An arginine on a loop of the target, a DUF1491 family protein from Alphaproteobacteria, stands out at this site: the starting nanobody's CDR3 engages its charge, its long side chain and its backbone. Nearby lie a largely nonpolar strand surface and a helix bearing charges of both signs.

Target sequence: MSARLKTEIWVAAMIRRYEAQGVPVMVIAKGDVDGGAVLVKHNRFAAGCRLYAQVRTPEGAAAWMAVAGGDKAGDDARAQEMACDDYIRRERDIDPDVWAIEVEDARGVFTPDGAVVS

Starting nanobody: QVQLVESGGGLVQAGGSLRLACIASGRTSSLRTMAWFRQAPGKEREFVAAILRPGDTTYYGESVKGRFTISRDNAKNTVYLQMNRLKPEDTAVYFCAAVREYLADVSIPSLYDFWGQGTQVTVSS

The two are predicted to dock like this:
Amino acid sequence: MSARLKTEIWVAAMIRRYEAQGVPVMVIAKGDVDGGAVLVKHNRFAAGCRLYAQVRTPEGAAAWMAVAGGDKAGDDARAQEMACDDYIRRERDIDPDVWAIEVEDARGVFTPDGAVVS
Amino acid sequence: QVQLVESGGGLVQAGGSLRLACIASGRTSSLRTMAWFRQAPGKEREFVAAILRPGDTTYYGESVKGRFTISRDNAKNTVYLQMNRLKPEDTAVYFCAAVREYLADVSIPSLYDFWGQGTQVTVSS
Repeated sequence: MSARLKTEIWVAAMIRRYEAQGVPVMVIAKGDVDGGAVLVKHNRFAAGCRLYAQVRTPEGAAAWMAVAGGDKAGDDARAQEMACDDYIRRERDIDPDVWAIEVEDARGVFTPDGAVVS
Repeated sequence: QVQLVESGGGLVQAGGSLRLACIASGRTSSLRTMAWFRQAPGKEREFVAAILRPGDTTYYGESVKGRFTISRDNAKNTVYLQMNRLKPEDTAVYFCAAVREYLADVSIPSLYDFWGQGTQVTVSS
């Protein structure tokens, strides 16, 4: 297995990087500081909302999976955001160690760091 | 630490049904992907089915699609494999596997951290 940063440090670095680009990033739920998994809510407001989860690859490269929201939740941006929030709520009910981070990105400049898998 | 224990294997005639259970114990709240694999003698371990948490997203190997159903009971930390219309080629040791992450490819055994001891399923003709 590849070594990885403590989750708290990774989250702080992400916030700092996107704040420097003028993209607000907020911790909407704090998880385990050492090894908590991270969910990223990409909120584009009227353009939609999608939730990403970290995934493991055979090569150890960073990768992400869209797990809620987007076109699967319909065409309505509010419905897409509600699907993301429902997923976060259900996941945290089962695993309170998970982090949820919201990226408020009206202009669409955010991309997950790593490949997005289907 | 996580332990996985399979049950429900046995001998069944072709066309019959079995239901396997995999009970997870230990620190199980973060097991995001659980799966069944099987291995016949002299063959490589074959992906059977996987289920993600939360939600009900499931994946199936081509040889079992339409005949097998994976499901879970979060209250019991148990994943089930309902096997219908069994064929002699389904004869194998069935292993439960789990990992705390989502996977880029659920069919790759090396991506799973935790494994059960396996339960034998024998389908007679």

Numbering runs sequentially along each chain, making that arginine target Arg56. Every structure here, and every gain, loss or tie, is a computational estimate rather than a measurement. Each candidate carries swaps in the binder and is compared with the parent, the best design so far.

## Candidate 1: Arg32Leu

In CDR1, Arg32 forms salt bridges with target Glu91 and Asp95. With leucine there, modelled binding drops sharply, and the parent stays. The model cannot place the leucine with confidence, so any explanation is tentative, but a greasy side chain may be unwelcome beside these carboxylates.

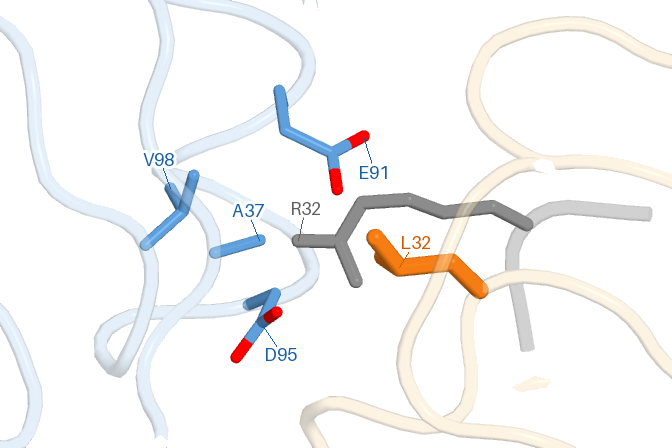
Arg32Leu, with the old side chain gray, the new one orange, and target Ala37, Glu91, Asp95 and Val98 blue. These views use one predicted model apiece and draw its polar contacts as dashes; some don't hold up in repeat predictions, and the text doesn't count them.

## Candidate 2: Ser110Pro

Ser110 in CDR3 has no lasting contact with the target. The bottom line on proline is that predicted binding is about the same, and the swap is not kept. Proline makes no steady contact either, and the loop apparently tolerates its restricted backbone.

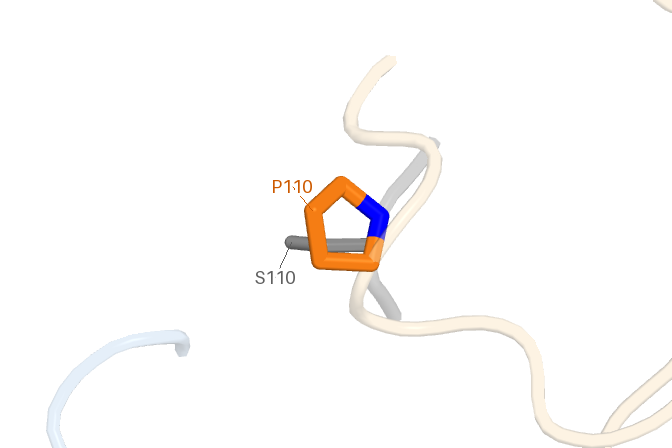
Ser110Pro, with no target residue near enough to draw.

## Candidate 3: Leu52Asn

Leu52 in CDR2 also lacks a regular partner on the target. The computed verdict on asparagine is worse binding. Asn52 finds no partner, and although binder Arg53 gains a backbone hydrogen bond to target Tyr87, binder Leu103 and Ala104 lose their packing against target Arg56 and Thr57. Leu52 may help position the binding loops from behind.

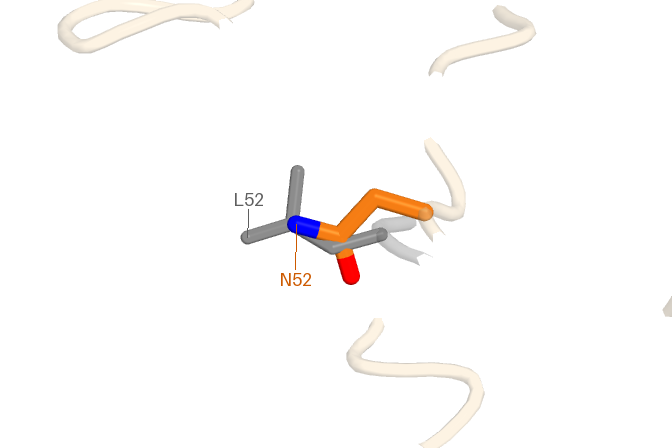
Leu52Asn, with no target residue within drawing distance.

## Candidate 4: Ser29Arg + Pro54Leu + Glu101Ser

Ser29 in CDR1 grazes target Ile94 and Asp95, Pro54 in CDR2 rests on target Tyr87, Arg90 and Glu91, and Glu101 in CDR3 packs and pairs its charge with target Arg56. As a result of these swaps, predicted affinity increases, and this becomes the parent.

Arg29 forms a salt bridge with target Asp97, Leu54 covers the same helix residues as proline, and binder Ile108 reaches target Pro58. Ser101 gives up the salt bridge and only skims the surface. The new charge pair or a fuller fit on the helix could explain the gain, but no swap is isolated.

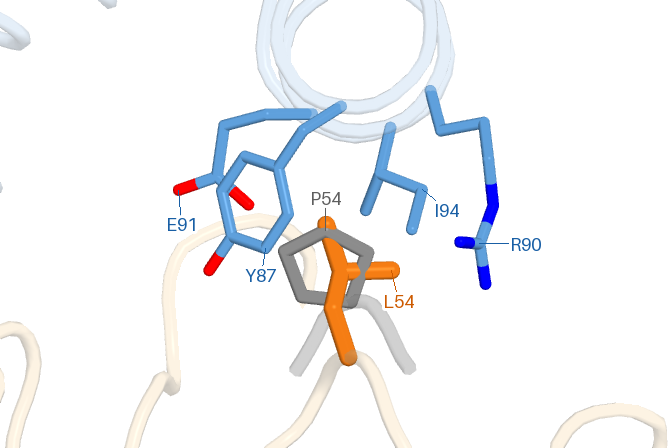
Pro54Leu against target Tyr87, Arg90, Glu91 and Ile94.

## Candidate 5: Ser101Thr

Ser101 lightly touches target Gln54, Val55 and Arg56. With threonine, binding holds roughly steady in the model, so serine stays. Thr101 does pack against target Arg56, but the added methyl group seems to buy little.

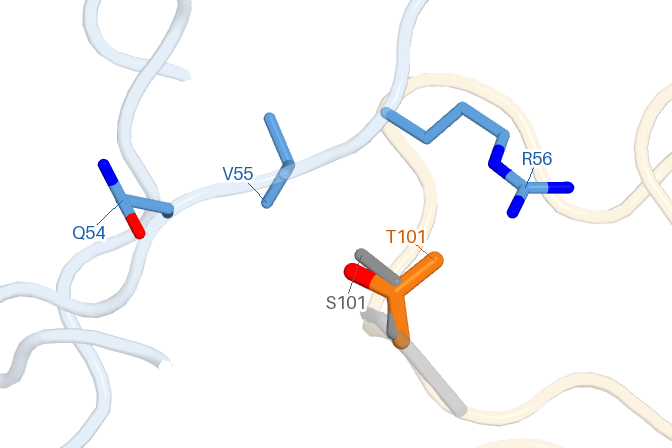
Ser101Thr beside target Gln54, Val55 and Arg56.

## Candidate 6: Arg53Phe + Leu54Ala + Tyr102Ile

In CDR2, Arg53 pairs with target Glu91 and leans on Ile94, while Leu54 covers target Tyr87, Arg90 and Glu91. Tyr102 in CDR3 packs against target Ala53 and Met65 and hydrogen-bonds to Tyr87 and the Arg56 backbone. The net result is much poorer predicted binding.

Phe53 has no stable contact, and Ala54 retains only target Tyr87. Ile102 keeps the backbone bond and touches target Val55 and Met65, but loses the bond to Tyr87. Together the swaps probably loosen the hold on the helix, though the blame cannot be divided.

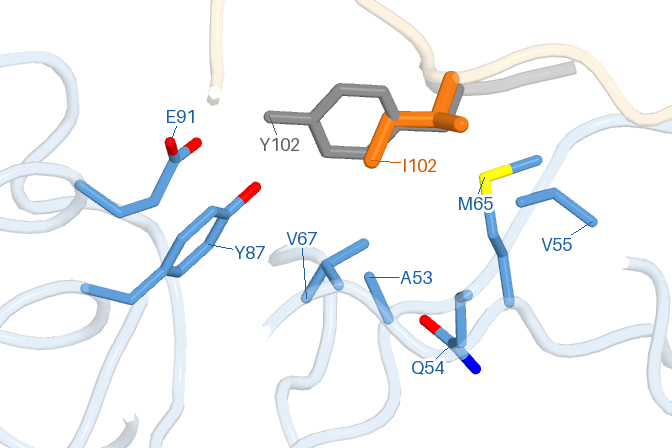
Tyr102Ile among target Ala53, Val55, Met65 and Tyr87.

## Candidate 7: Leu103Ser

Leu103 in CDR3 lies against target Arg56. The verdict on serine is that modelled binding worsens. Ser103 merely brushes target Val55, Arg56 and Met65, and binder Leu111 loses its backbone hydrogen bond to target Arg56 while picking up Thr57. Arginine has a substantial aliphatic stem, which serine is probably too short and polar to cover.

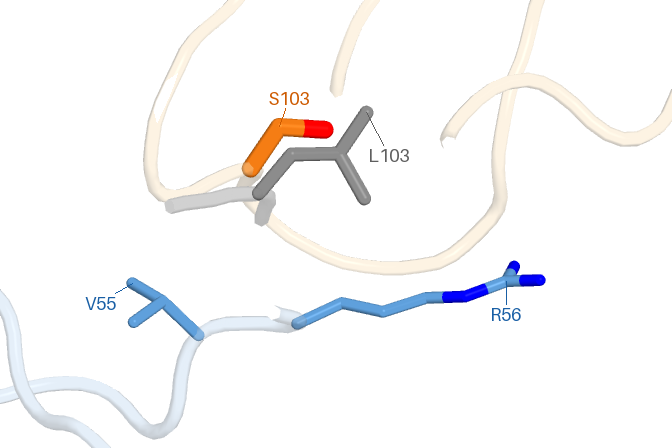
Leu103Ser next to target Val55 and Arg56.

## Candidate 8: Arg32Thr

Arg32 still pairs with target Glu91 and Asp95. With the change to threonine, computed affinity increases, and the swap is carried forward.

Thr32 makes no steady contact itself. Instead, binder Arg53 gains a salt bridge to target Asp95, binder Asp56 gains one to target Arg90, and binder Tyr102 reaches target Val67. Arg32 and Arg53 may have been competing for one acidic patch. Small, polar threonine could vacate it more gracefully than leucine did, although leucine was tried in a different parent.

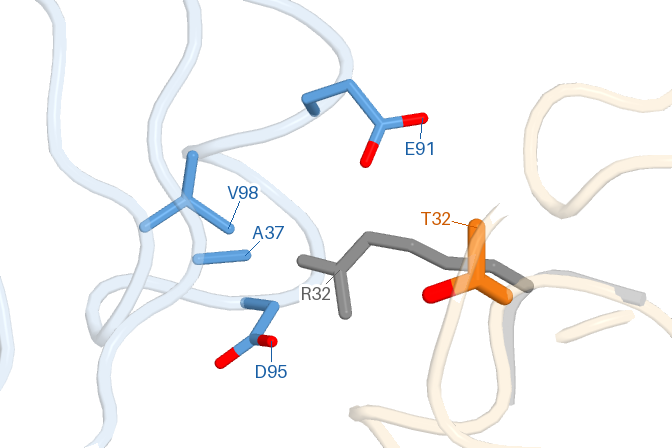
Arg32Thr near target Ala37, Glu91, Asp95 and Val98.

## Candidate 9: Leu103Tyr + Ala104Met + Leu111Gln

These CDR3 residues all meet target Arg56: Leu103 by packing, Ala104 by a backbone hydrogen bond, and Leu111 by both. Ala104 also touches target Thr57, and Leu111 target Pro58. With the swaps together, binding falls steeply in the model.

Tyr103 still packs and Met104 reaches target Val55 and Val117, but Gln111 scarcely engages. Binder Asp113 loses its salt bridge to target Arg56, and binder Tyr102 loses target Val67 and Tyr87. Added bulk, the loss of Leu111, or both may unseat CDR3.

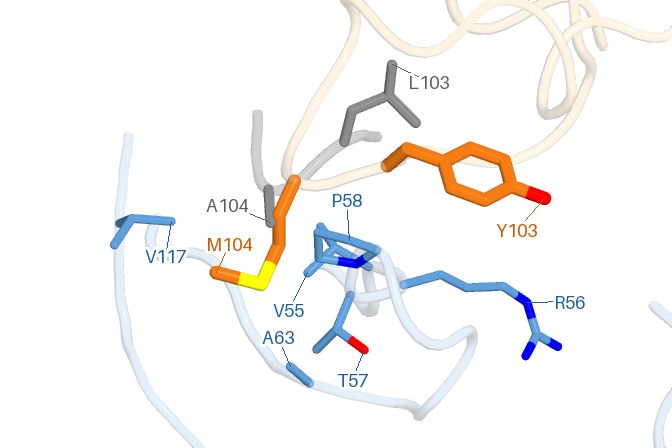
Ala104Met and Leu103Tyr with target Val55, Arg56, Thr57, Pro58 and Val117.

## Candidate 10: Leu103Gly

This swap removes the Leu103 side chain that rests on target Arg56. The bottom line is far poorer predicted binding. Glycine hardly meets the target, binder Leu111 stops packing against target Arg56 and Pro58, and binder Tyr102 leaves target Val67. A new contact between binder Leu52 and target Met65 does not compensate. As with serine, packing is lost, and added flexibility probably compounds the damage.

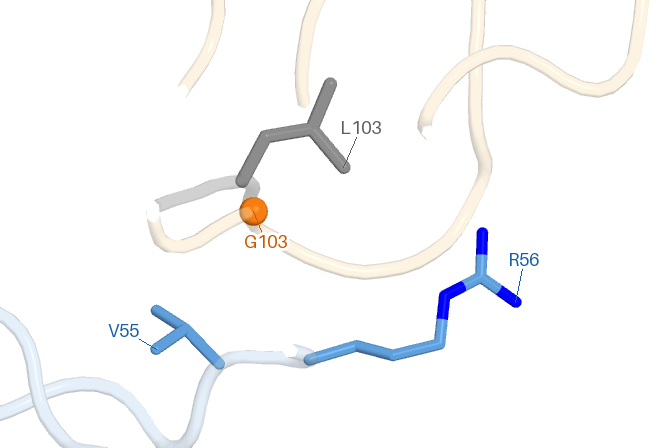
Leu103Gly beside target Val55 and Arg56.

## Candidate 11: Ser101Gly

Ser101 makes only glancing contact with target Gln54, Val55 and Arg56. The model's verdict on glycine is weaker binding. Gly101 has no persistent contact, and binder Val99 packs against target Arg56 while binder Leu111 ceases to. Since serine and threonine perform alike, a small side chain here may serve mainly to keep the loop in shape.

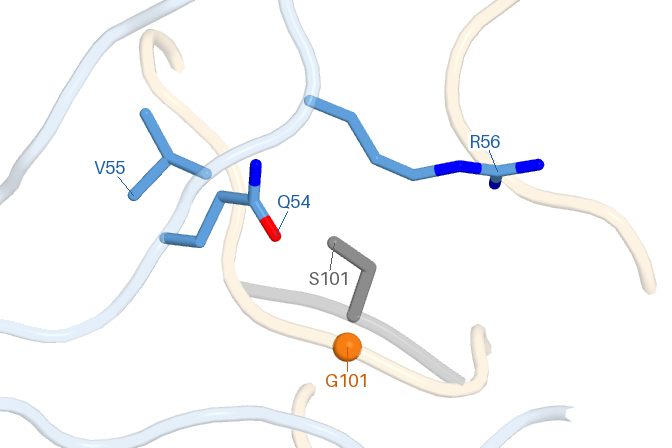
Ser101Gly alongside target Gln54, Val55 and Arg56.

## Candidate 12: Asp56Gly

Binder Asp56 in CDR2 forms a salt bridge with target Arg90. As a result of the swap, predicted affinity decreases greatly. Glycine offers no replacement contact, and binder Tyr102 slips off target Val67. The charge pair likely anchors CDR2 to the helix, though a looser backbone may also contribute.

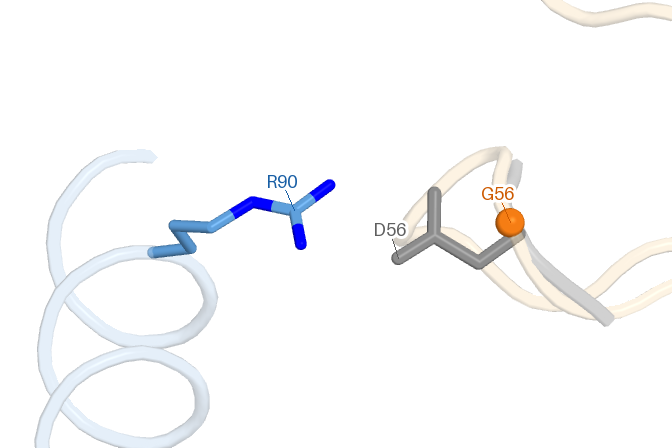
Asp56Gly opposite target Arg90.

## Candidate 13: Tyr102Trp

Tyr102 sits against target Ala53, Val55, Met65 and Val67, hydrogen-bonding to Tyr87, Glu91 and the Arg56 backbone. With tryptophan, modelled binding rises, giving a new parent.

Trp102 gives up target Val67 but extends to Ala37 and Leu39. It keeps the bonds to target Tyr87 and Arg56, while the one to Glu91 becomes a packing contact. The larger indole seems to fill this nonpolar hollow better while still offering a hydrogen-bond donor.

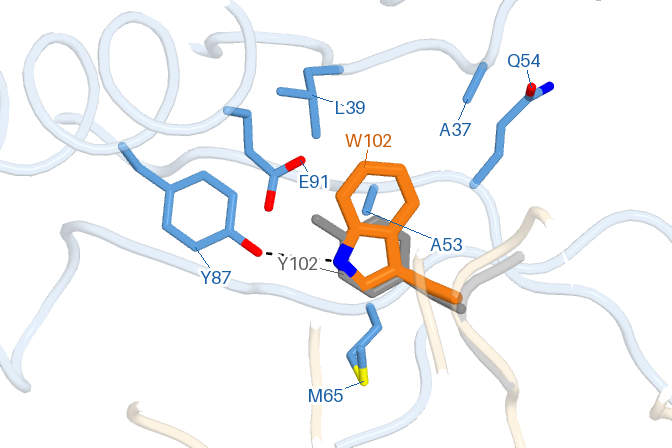
Tyr102Trp among target Ala37, Leu39, Ala53, Met65, Tyr87 and Glu91.

## Candidate 14: Arg27Lys + Ser101Thr + Leu103Ala

Arg27 in CDR1 has no steady partner, Ser101 skims target Gln54 through Arg56, and Leu103 packs against target Arg56. The upshot is much poorer computed binding.

Lys27 stays unengaged, Thr101 and Ala103 make only faint contact, and binder Trp102 loses its hydrogen bond to target Tyr87. Shortening Leu103 is the likeliest cause, given that serine and glycine there each hurt and Ser101Thr was neutral earlier, but this combination cannot prove it.

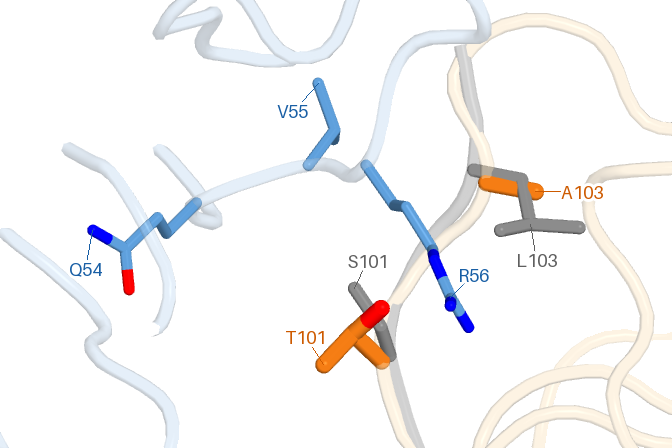
Leu103Ala and Ser101Thr with target Gln54, Val55 and Arg56.

## Candidate 15: Leu54Asn

Leu54 lies across target Tyr87, Arg90 and Glu91. The predicted verdict on asparagine is worse binding. Asn54 still touches target Tyr87 and Arg90 and now hydrogen-bonds to Glu91, against which binder Arg53 also packs. The new bond probably fails to repay the cost of burying an amide where nonpolar leucine, and proline before it, sat.

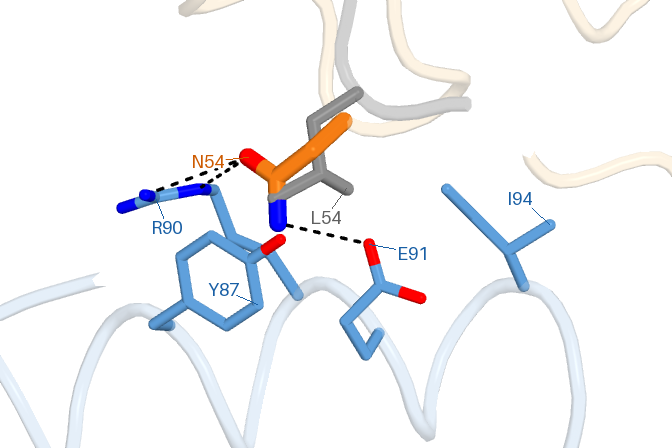
Leu54Asn against target Tyr87, Arg90, Glu91 and Ile94.

## Candidate 16: Arg53Asn + Ala104Tyr + Ile108Ala

Arg53 pairs with target Glu91 and Asp95 and rests on Ile94. Ala104 fits against target Val55 and Thr57 while bonding to the Arg56 backbone, and Ile108 touches target Pro58. With these swaps, expected affinity decreases sharply.

Asn53 hardly reaches the acidic patch and Ala108 loses contact, while Tyr104 keeps the backbone bond and meets target Val55 and Val117. The pose shifts: binder Trp102 and Asp105 gain target Val98 and Pro58 respectively, but binder Leu54 leaves target Arg90 and Glu91, and binder Arg29 leaves target Pro96. Lost charge pairing and redistributed bulk could both contribute.

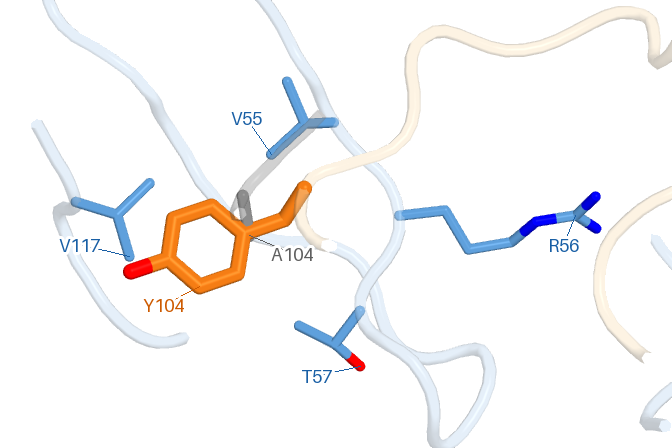
Ala104Tyr beside target Val55, Arg56, Thr57 and Val117.

## The resulting design

Candidate 13 is the best overall, carrying Ser29Arg + Arg32Thr + Pro54Leu + Glu101Ser + Tyr102Trp. It is predicted to bind far better than the start, with a confidently modelled interface.

Final sequence: QVQLVESGGGLVQAGGSLRLACIASGRTRSLTTMAWFRQAPGKEREFVAAILRLGDTTYYGESVKGRFTISRDNAKNTVYLQMNRLKPEDTAVYFCAAVRSWLADVSIPSLYDFWGQGTQVTVSS

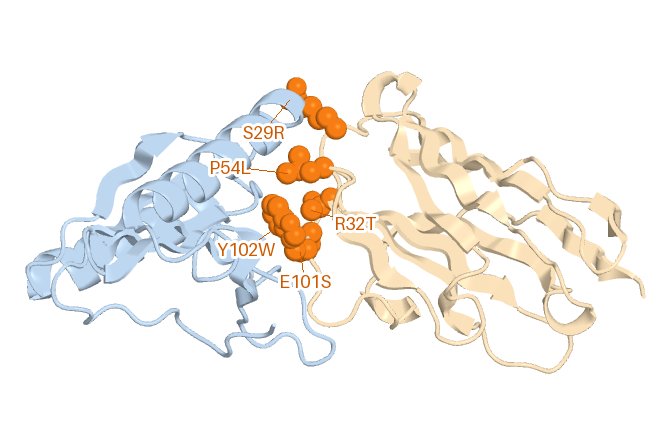
The final complex, with the target pale blue, the binder pale orange, and side chains that differ from the start as orange spheres.

## What this target wants

The predictions favor a large aromatic at binder position 102, with tryptophan the best tried, filling the hollow over the target's strands and hydrogen-bonding to its Tyr87. Around target Arg56, they favor leucine at binder position 103, alongside Ala104's backbone bond, Leu111's packing and Asp113's salt bridge, with Ile108 on target Pro58. Serine or threonine suffices at binder position 101.

Along the helix and the following loop, they favor nonpolar Leu54 flanked by complementary charges: binder Asp56 for target Arg90, Arg53 for target Glu91 and Asp95, and Arg29 for target Asp95 and Asp97, though neither arginine is tested alone. In that setting, threonine suits binder position 32 better than another arginine.

In the binder, the predictions disfavor shrinking Leu103, glycine at 56 or 101, asparagine at 52 or 54, and leucine at 32. Even residues with little direct contact deserve care, since they may hold the contacting ones in place.